User: How can a small helical binder grip a surface where greasy leucine, isoleucine and proline side chains lie among charged lysines and glutamate? The target is a thiamine phosphate synthase/TenI domain-containing protein from Saprolegniaceae.

Target sequence: MRAFPGLRRPALVLVVSPHDVLEPAALKQALRTLTIDAIQLRNNPDMPVPNSIYIKTATQLAAMRGRRGRCPLLILNAPYDTSFQHLYPEVADVFHYPERTIMDTAVADDLQRGPSIYGFSVHSVPSARRAIKLGASYLQVGTMFPTASHPEKKVVEGPALIHEIHKRFPNVPLIGIGGIDETNCAEVLAAGASGVSVIRAILAAKGPSTVAEHLRRELDTRRGD

Starting minibinder: SQTEQDAIDLRNWIRAGERTLAREIRTGGDPDDIQFLQDFLPELRRDHRGLVAKAERERRAAA

Predicted starting complex, target first:
């Protein structure tokens, strides 16, 4: 299946930080729209929390979405080792690993031994090929467009990278990330993505539910029948 | 040390949560959101005290 795990529509992934758990009203507004297919927890490098607290925030996010099996899925960004898979195998539905993990032989051995579902950040075709060989269930492909949220990112790979990966590996779900909003998300799908990730576009908005609904509409409109 | 940095980071995060809680009380926020923060922040404060104690033990062991 080429769709993001278990999805019948283009995926809308909401990337959140532990700080966003401390703003439950905004998060609840977005989640109540039923437009978000996955929450991806990422430790914010500008305001990080220790690992034990990070796991507590993952547990709280799982509780905020209600019963297990209801949308959205919980994706947990883990460190480049597999410690979270071993210590907290049930904390999330999916583990997400940074691109540097792809080159670590010890991590590769650990990933293949476990039953966890996982994916990787990739920024090149060679990294994508290697991640697929490691058993990735999806790839998060960045950076799609320039973004003020991460001004340190000087290189924008663009939707062309999604097109290249999709052409070579058409059966692997691809999720675009970086600079995505309602004005450009359709271009990412047109390149062959199965969905998009957004970081601040929803939770930083004055109306998180309105922005989530606009993104959902744009993604659904561009999905070819 | 990493433990000392973890304690600093957690303290800053707790301050952010305390500001949010104060704002929600002042503005008449959803009682369930207020209750969540009132339950969660003491857990974080306990964890912070644990990190401070661990950092002190590590400092003593290194002396």
């Amino acid at each position: 299946m080429r769709a993001f795990p278990g999805l019948r529509r283009p995926a809308l992934v909401l990337v959140v930080s532990p700080h966003d758990v401390l703003e439950p009203a905004a998060l609840k507004q977005a989640l109540r729209t039923l437009t978000i297919d996955a929450i991806q927890l990422r430790n914010n490098p500008d305001m990080p929390v220790p690992n034990s607290i990070y796991i507590k925030t993952a547990t709280q996010l799982a509780a905020m979405r209600g019963r297990r099996g209801r949308c959205p899925l919980l994706i947990l960004n883990a460190p480049y080792d597999t410690s979270f898979q071993h210590l907290y195998p049930e904390v999330a539905d999916v583990f997400h690993y940074p691109e540097r993990t792809i080159m670590d032989t010890a991590v590769a051995d650990d990933l293949q031994r476990g039953p966890s579902i996982y994916g990787f950040s990739v920024h090149s075709v060679p990294s994508a090929r290697r991640a697929i060989k490691l058993g990735a269930s999806y790839l998060q492909v960045g950076t799609m467009f320039p973004t003020a949220s991460h001004p340190e990112k000087k290189v924008v790979e663009g939707p062309a990278l999604i097109h290249e990966i999709h052409k070579r590996f058409p059966n692997v779900p691809l999720i675009g990330i970086g600079g995505i909003d309602e004005t450009n998300c359709a271009e990412v799908l047109a390149a062959g993505a199965s969905g998009v990730s957004v970081i601040r576009a929803i939770l930083a908005a004055k109306g998180p539910s309105t922005v989530a609904e606009h993104l959902r509409r744009e993604l659904d409109t561009r999905r070819g029948d | 040390s990493q433990t000392e940095q973890d304690a600093i980071d957690l303290r800053n995060w707790i301050r952010a949560g305390e500001r949010t809680l104060a704002r929600e009380i002042r503005t008449g926020g959803d009682p369930d959101d207020i209750q969540f923060l009132q339950d969660f922040l003491p857990e974080l404060r306990r964890d912070h005290r644990g990190l401070v104690a661990k950092a002190e033990r590590e400092r003593r062991a290194a002396a």

Expert: It has to cover the nonpolar groups without stranding charges away from water or a partner. This design brings two helices and their connecting loop to the site. Every structure and binding effect described here is a computed prediction, not a measurement.

User: What does G17M/T20I do to the binder?

Expert: The pair is expected to hurt. In the first helix, Gly17 grazes target Leu22 and Thr20 hydrogen-bonds to target Glu23. The mutant cannot be placed reliably. Crowding by methionine or loss of the threonine hydroxyl could be responsible.

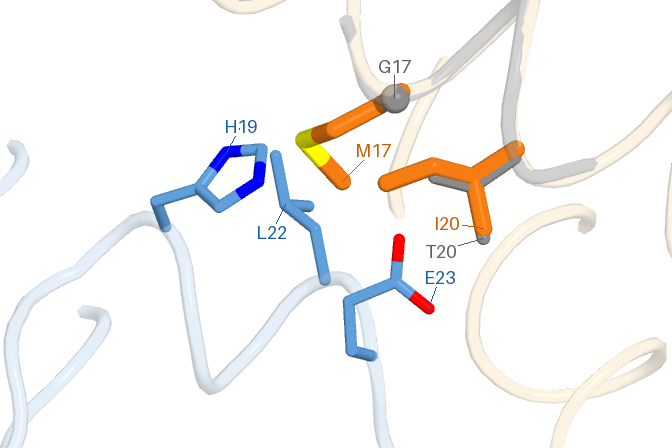
G17M/T20I laid onto the earlier pose near target His19, Leu22 and Glu23, with old side chains gray, new ones orange and target residues blue. In every panel, a dashed line is a polar contact in that particular model; only those that persist from model to model count as bonds in the text.

User: And D33E, in the second helix?

Expert: This swap is also expected to hurt. Asp33 rests against target Pro24 and forms a salt bridge with Lys28. Glutamate keeps the charge, yet the binding position becomes uncertain, so its extra carbon may fit poorly.

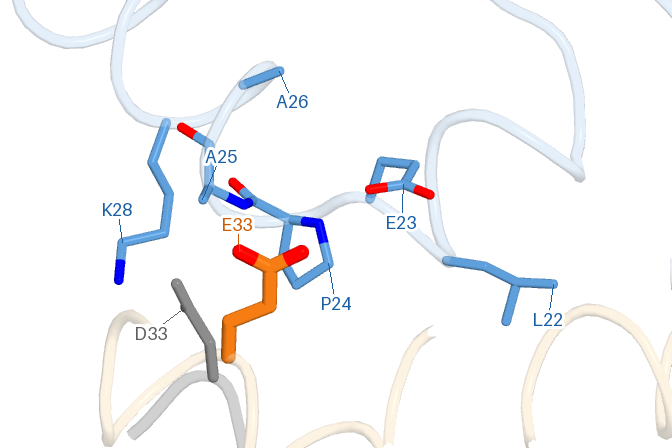
D33E laid onto the earlier pose near target Pro24 and Lys28.

User: What about W13E?

Expert: Expect it to hurt binding. Trp13, in the first helix, covers target Pro18, His19, Leu22, Val49 and Ile53. With glutamate, no dependable pose emerges, probably because a charge replaces a broad ring on a mostly nonpolar patch.

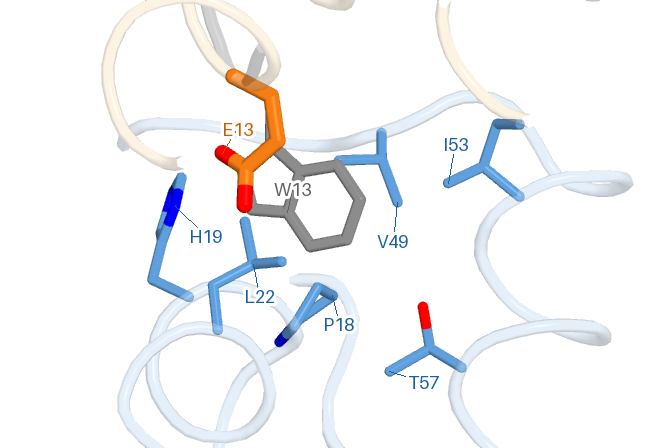
W13E with target Pro18, His19, Leu22, Val49 and Ile53.

User: How does L51I fare?

Expert: It is expected to help. Leu51, in the second helix, only brushes target Pro50, whereas isoleucine settles against it. Branching nearer the backbone seems to suit the proline ring. This mutant becomes the best design so far.

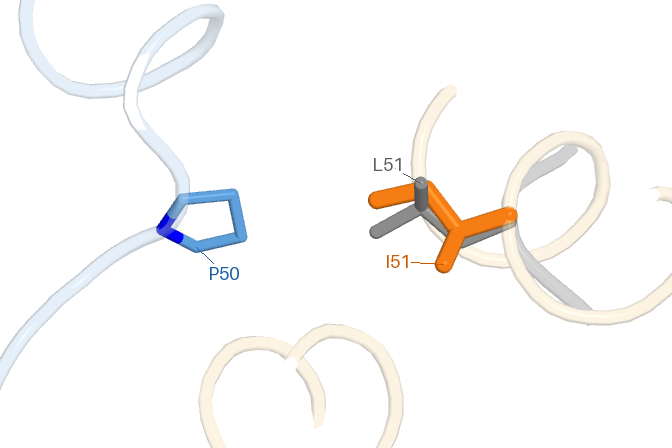
L51I beside target Pro50.

User: What happens with D30E?

Expert: Little change is expected. Asp30, in the loop, pairs with target Lys28, while glutamate finds no lasting partner. That salt bridge appears dispensable, and Asp30 stays.

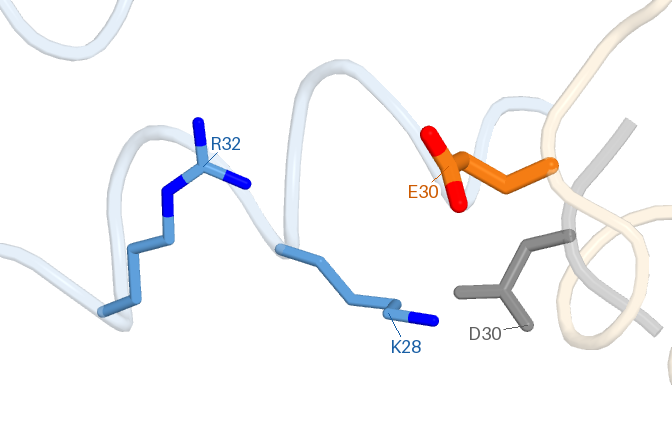
D30E near target Lys28 and Arg32.

User: And A16S/D32E?

Expert: Together they are expected to help. In the first helix, Ala16 skims target Leu22, while serine hydrogen-bonds to His19. In the second, Asp32 has no steady partner, while the longer glutamate reaches target Lys28. Either polar contact could account for the gain, and both swaps carry forward.

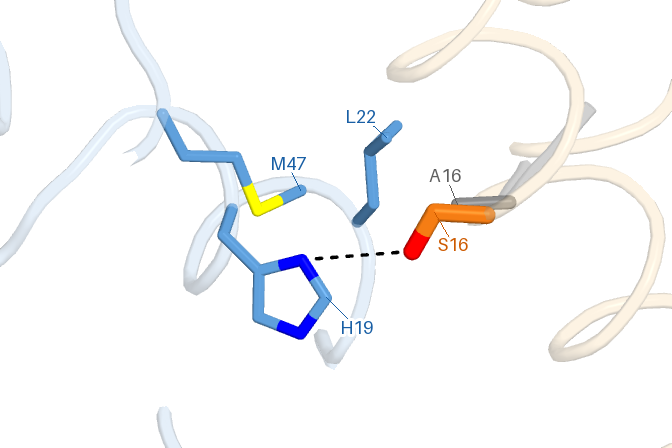
A16S near target His19, Leu22 and Met47.

User: What comes of L10G/F40H?

Expert: This pair is expected to hurt badly. Leu10, in the first helix, lies against target Ile53, and Phe40, in the second, against Leu22, Lys56 and Gln60. The mutant has no trustworthy placement. Glycine removes a side chain and can loosen a helix, while histidine is smaller and more polar than phenylalanine, but their effects cannot be separated.

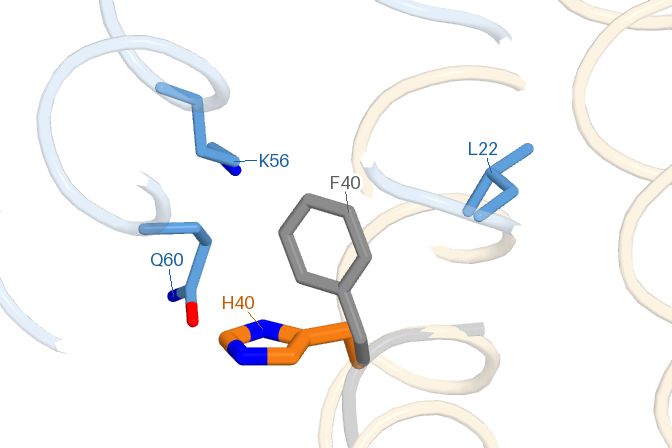
F40H laid onto the earlier pose near target Leu22, Lys56 and Gln60.

User: What does L37K do?

Expert: It too is expected to hurt a great deal. Leu37, in the second helix, meets target Leu22. Lysine leaves the pose in doubt, plausibly because burying its charge against a leucine is costly.

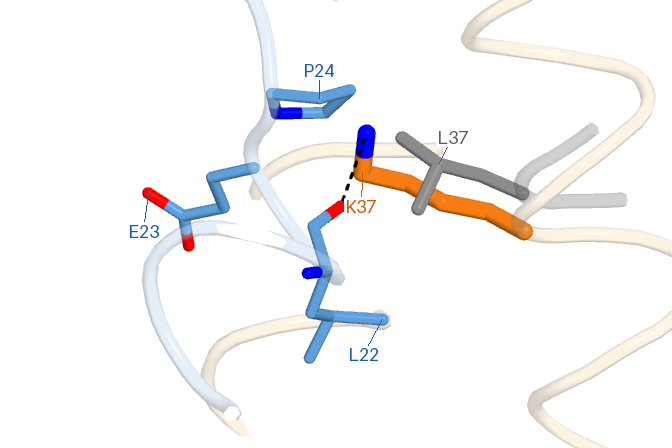
L37K with target Leu22, Glu23 and Pro24.

User: And D9L?

Expert: Predicted binding stays about level. Asp9, in the first helix, lightly touches target Pro48, and leucine makes fuller contact. That brings no clear benefit, so the swap is dropped.

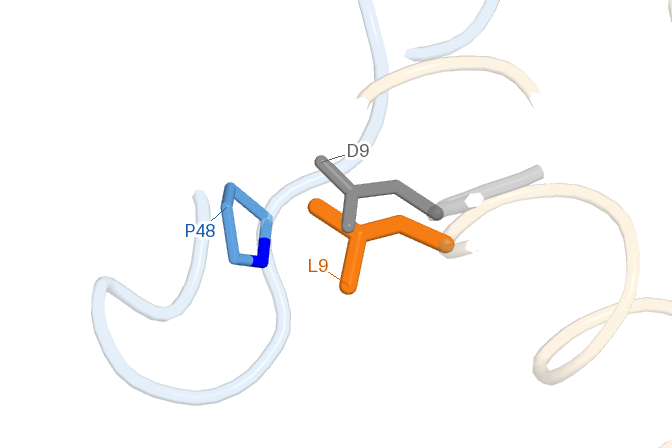
D9L beside target Pro48.

User: How about R23V?

Expert: Expect this to hurt severely. Binder Arg23, in the first helix, forms a salt bridge with target Glu23. Valine has neither the reach nor the charge for that, which may be why the mutant cannot be positioned with confidence.

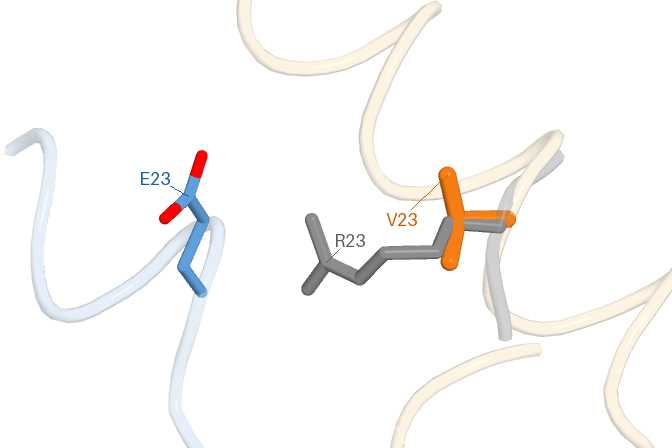
R23V beside target Glu23.

User: What does W13Y do?

Expert: It is expected to help greatly. Tyrosine keeps tryptophan's contacts with target Pro18, His19, Leu22, Val49, Ile53 and Thr57, and adds a hydrogen bond to the Pro18 backbone. Elsewhere, binder Leu10 gains contact with Pro50 and Glu43 with Lys56, while Asp33 stops nestling against Lys28 and Phe40 leaves Lys56.

Given the glutamate result, the likely advantage is a polar group carried on a ring that still covers the patch. This is now the best design so far.

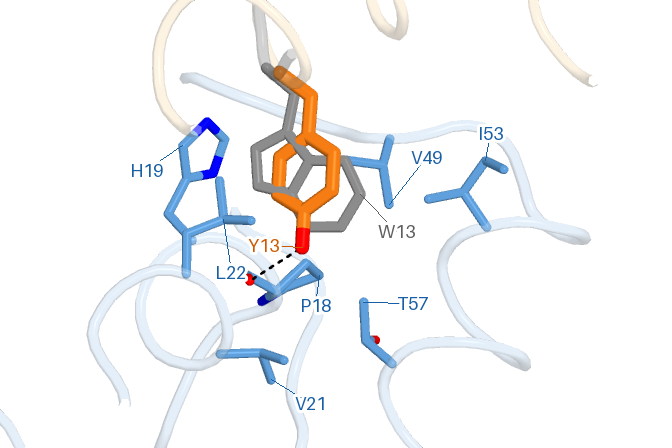
W13Y with target Pro18, His19, Leu22, Val49, Ile53 and Thr57.

User: And E43D?

Expert: No real difference is expected. Glu43, in the second helix, both lies along target Lys56 and pairs with its charge. Aspartate keeps only the salt bridge, which seems sufficient. Glu43 remains.

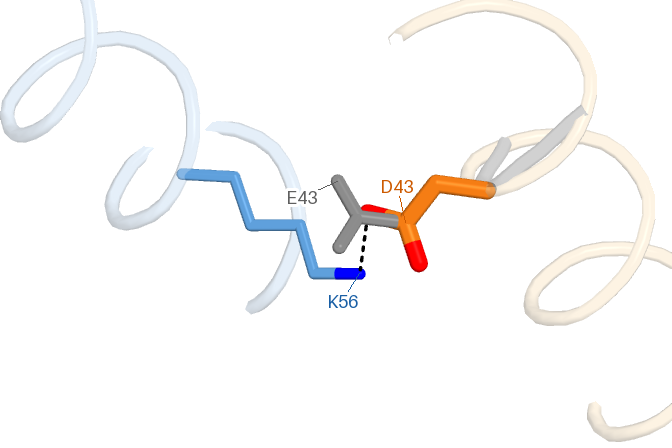
E43D beside target Lys56.

User: What about G17I?

Expert: That is expected to hurt. Isoleucine presses against target Leu22, which glycine hardly reaches. Binder Phe40 regains Lys56, but Thr20 loses its close fit against Glu23. Bulk here may nudge the helix out of place, which would also fit the G17M/T20I result.

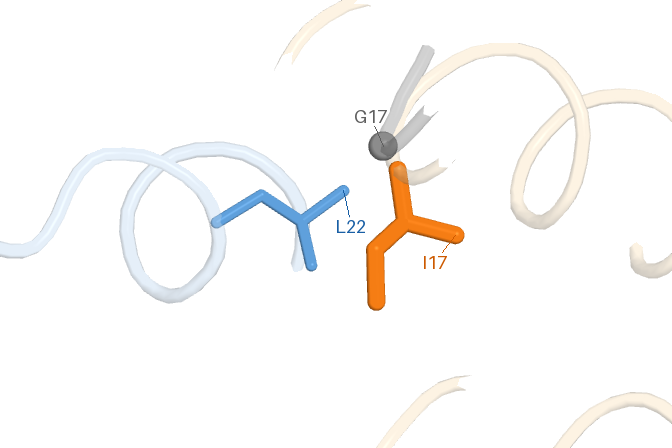
G17I beside target Leu22.

User: How does S16T fare?

Expert: The expected effect is negligible. In the best design so far, Ser16 now only skims target His19 and Leu22. Threonine fits more closely against both, but binder Thr20 and Glu43 sit less snugly against Glu23 and Lys56. These changes may cancel, and serine stays.

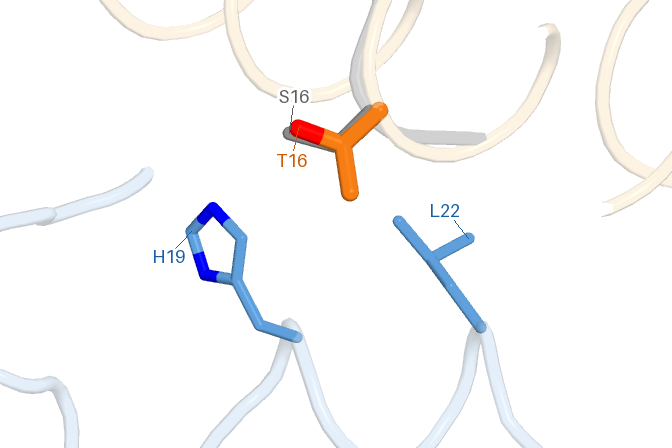
S16T near target His19 and Leu22.

User: And E4D?

Expert: It is expected neither to help nor to hurt. Neither acid at this first-helix position keeps contact with the target, so Glu4 stays.

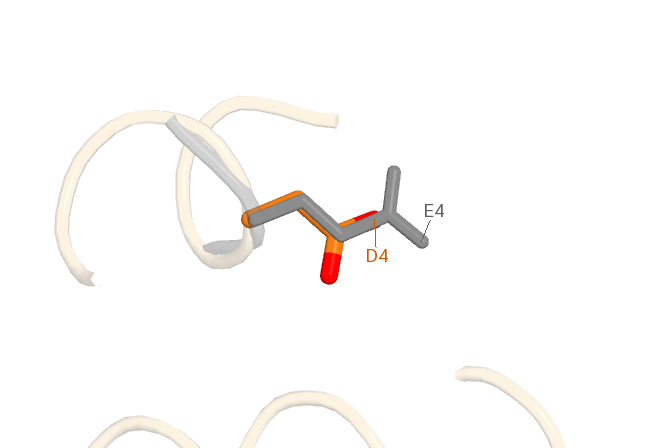
E4D, with no target residue close enough to draw.

User: What about R45Q?

Expert: Predicted binding hardly moves. The swap removes a charge from the second helix, but neither side chain steadily engages the target. Arg45 is kept.

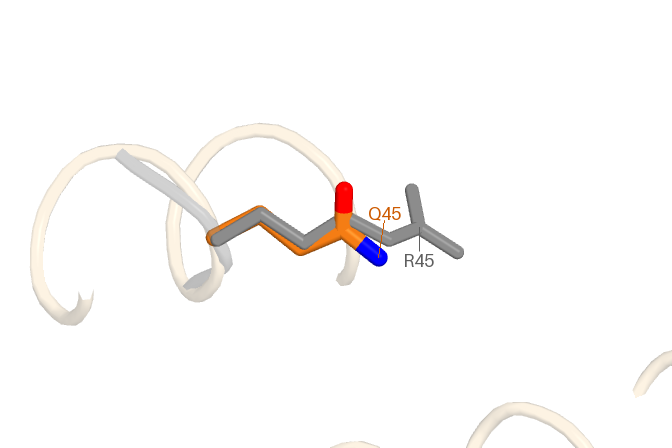
R45Q, with no target residue within drawing range.

User: And E32Y?

Expert: Binding is expected to be much the same. Glu32 now only grazes target Lys28, as does tyrosine, suggesting that its earlier salt bridge is not essential. The swap is not kept.

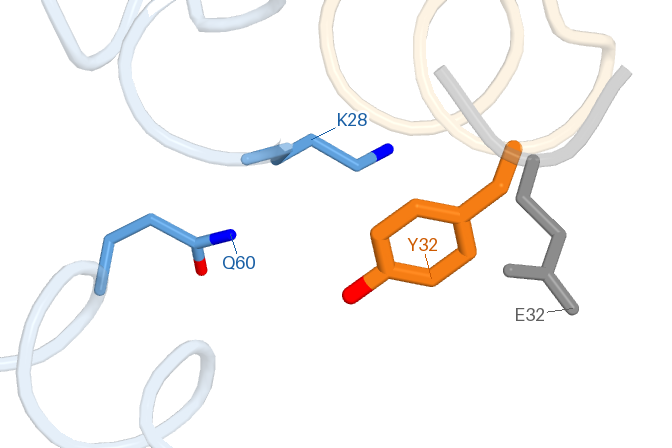
E32Y near target Lys28 and Gln60.

User: What does D6R/D33E do?

Expert: The combination is expected to hurt substantially. Asp6, in the first helix, rests on target Pro50, which arginine scarcely touches. Glu33 keeps the Pro24 contact but loses aspartate's salt bridge to Lys28. Binder Tyr13, Phe36 and Phe40 also lose Thr57, Met64 and Gln60, respectively. The earlier D33E result makes that swap a suspect, though arginine may contribute.

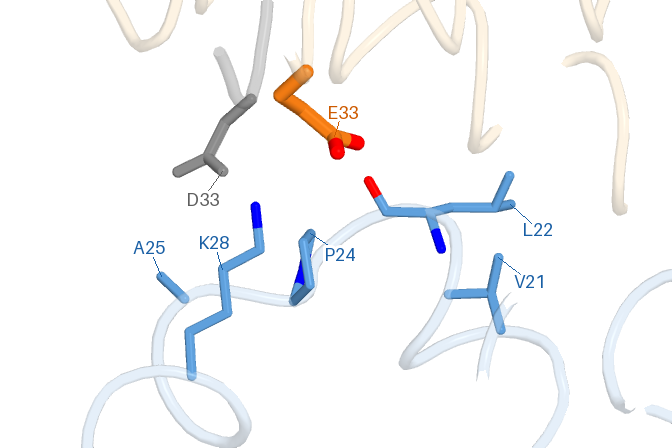
D33E near target Val21, Pro24 and Lys28.

User: Which design is best overall?

Expert: The one carrying W13Y/A16S/D32E/L51I. It is predicted to bind far better than the start, with a confidently modelled interface.

Final sequence: SQTEQDAIDLRNYIRSGERTLAREIRTGGDPEDIQFLQDFLPELRRDHRGIVAKAERERRAAA

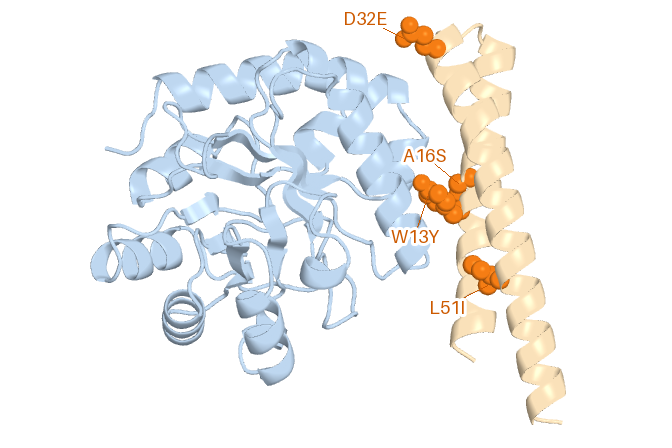
The final complex, with the target pale blue, the binder pale orange and side chains that differ from the start as orange spheres.

User: So what does this target want from a binder?

Expert: The predictions favor a nonpolar core with well-placed polar partners. At binder position 13, they prefer tyrosine, which covers the patch around target Leu22 and Ile53 and hydrogen-bonds to the Pro18 backbone. Leu37 supplies a greasy partner for Leu22. Leu10 and Phe40 look worth keeping, though they are only tested together. Phe36 and Leu44 extend the core but are untested. Isoleucine is preferred to leucine at 51.

Around the core, the predictions favor binder Arg23 opposite target Glu23, with Thr20 alongside, and the short Asp33 opposite Lys28. Either acid serves at 43, facing Lys56. Ser16 and Glu32 help as a pair, although their new polar contacts do not persist.

They disfavor charges at 13 and 37, bulk at 17, a longer acid at 33 and loss of the arginine at 23. Extra contact alone, as at 9 and 16, brings no predicted gain.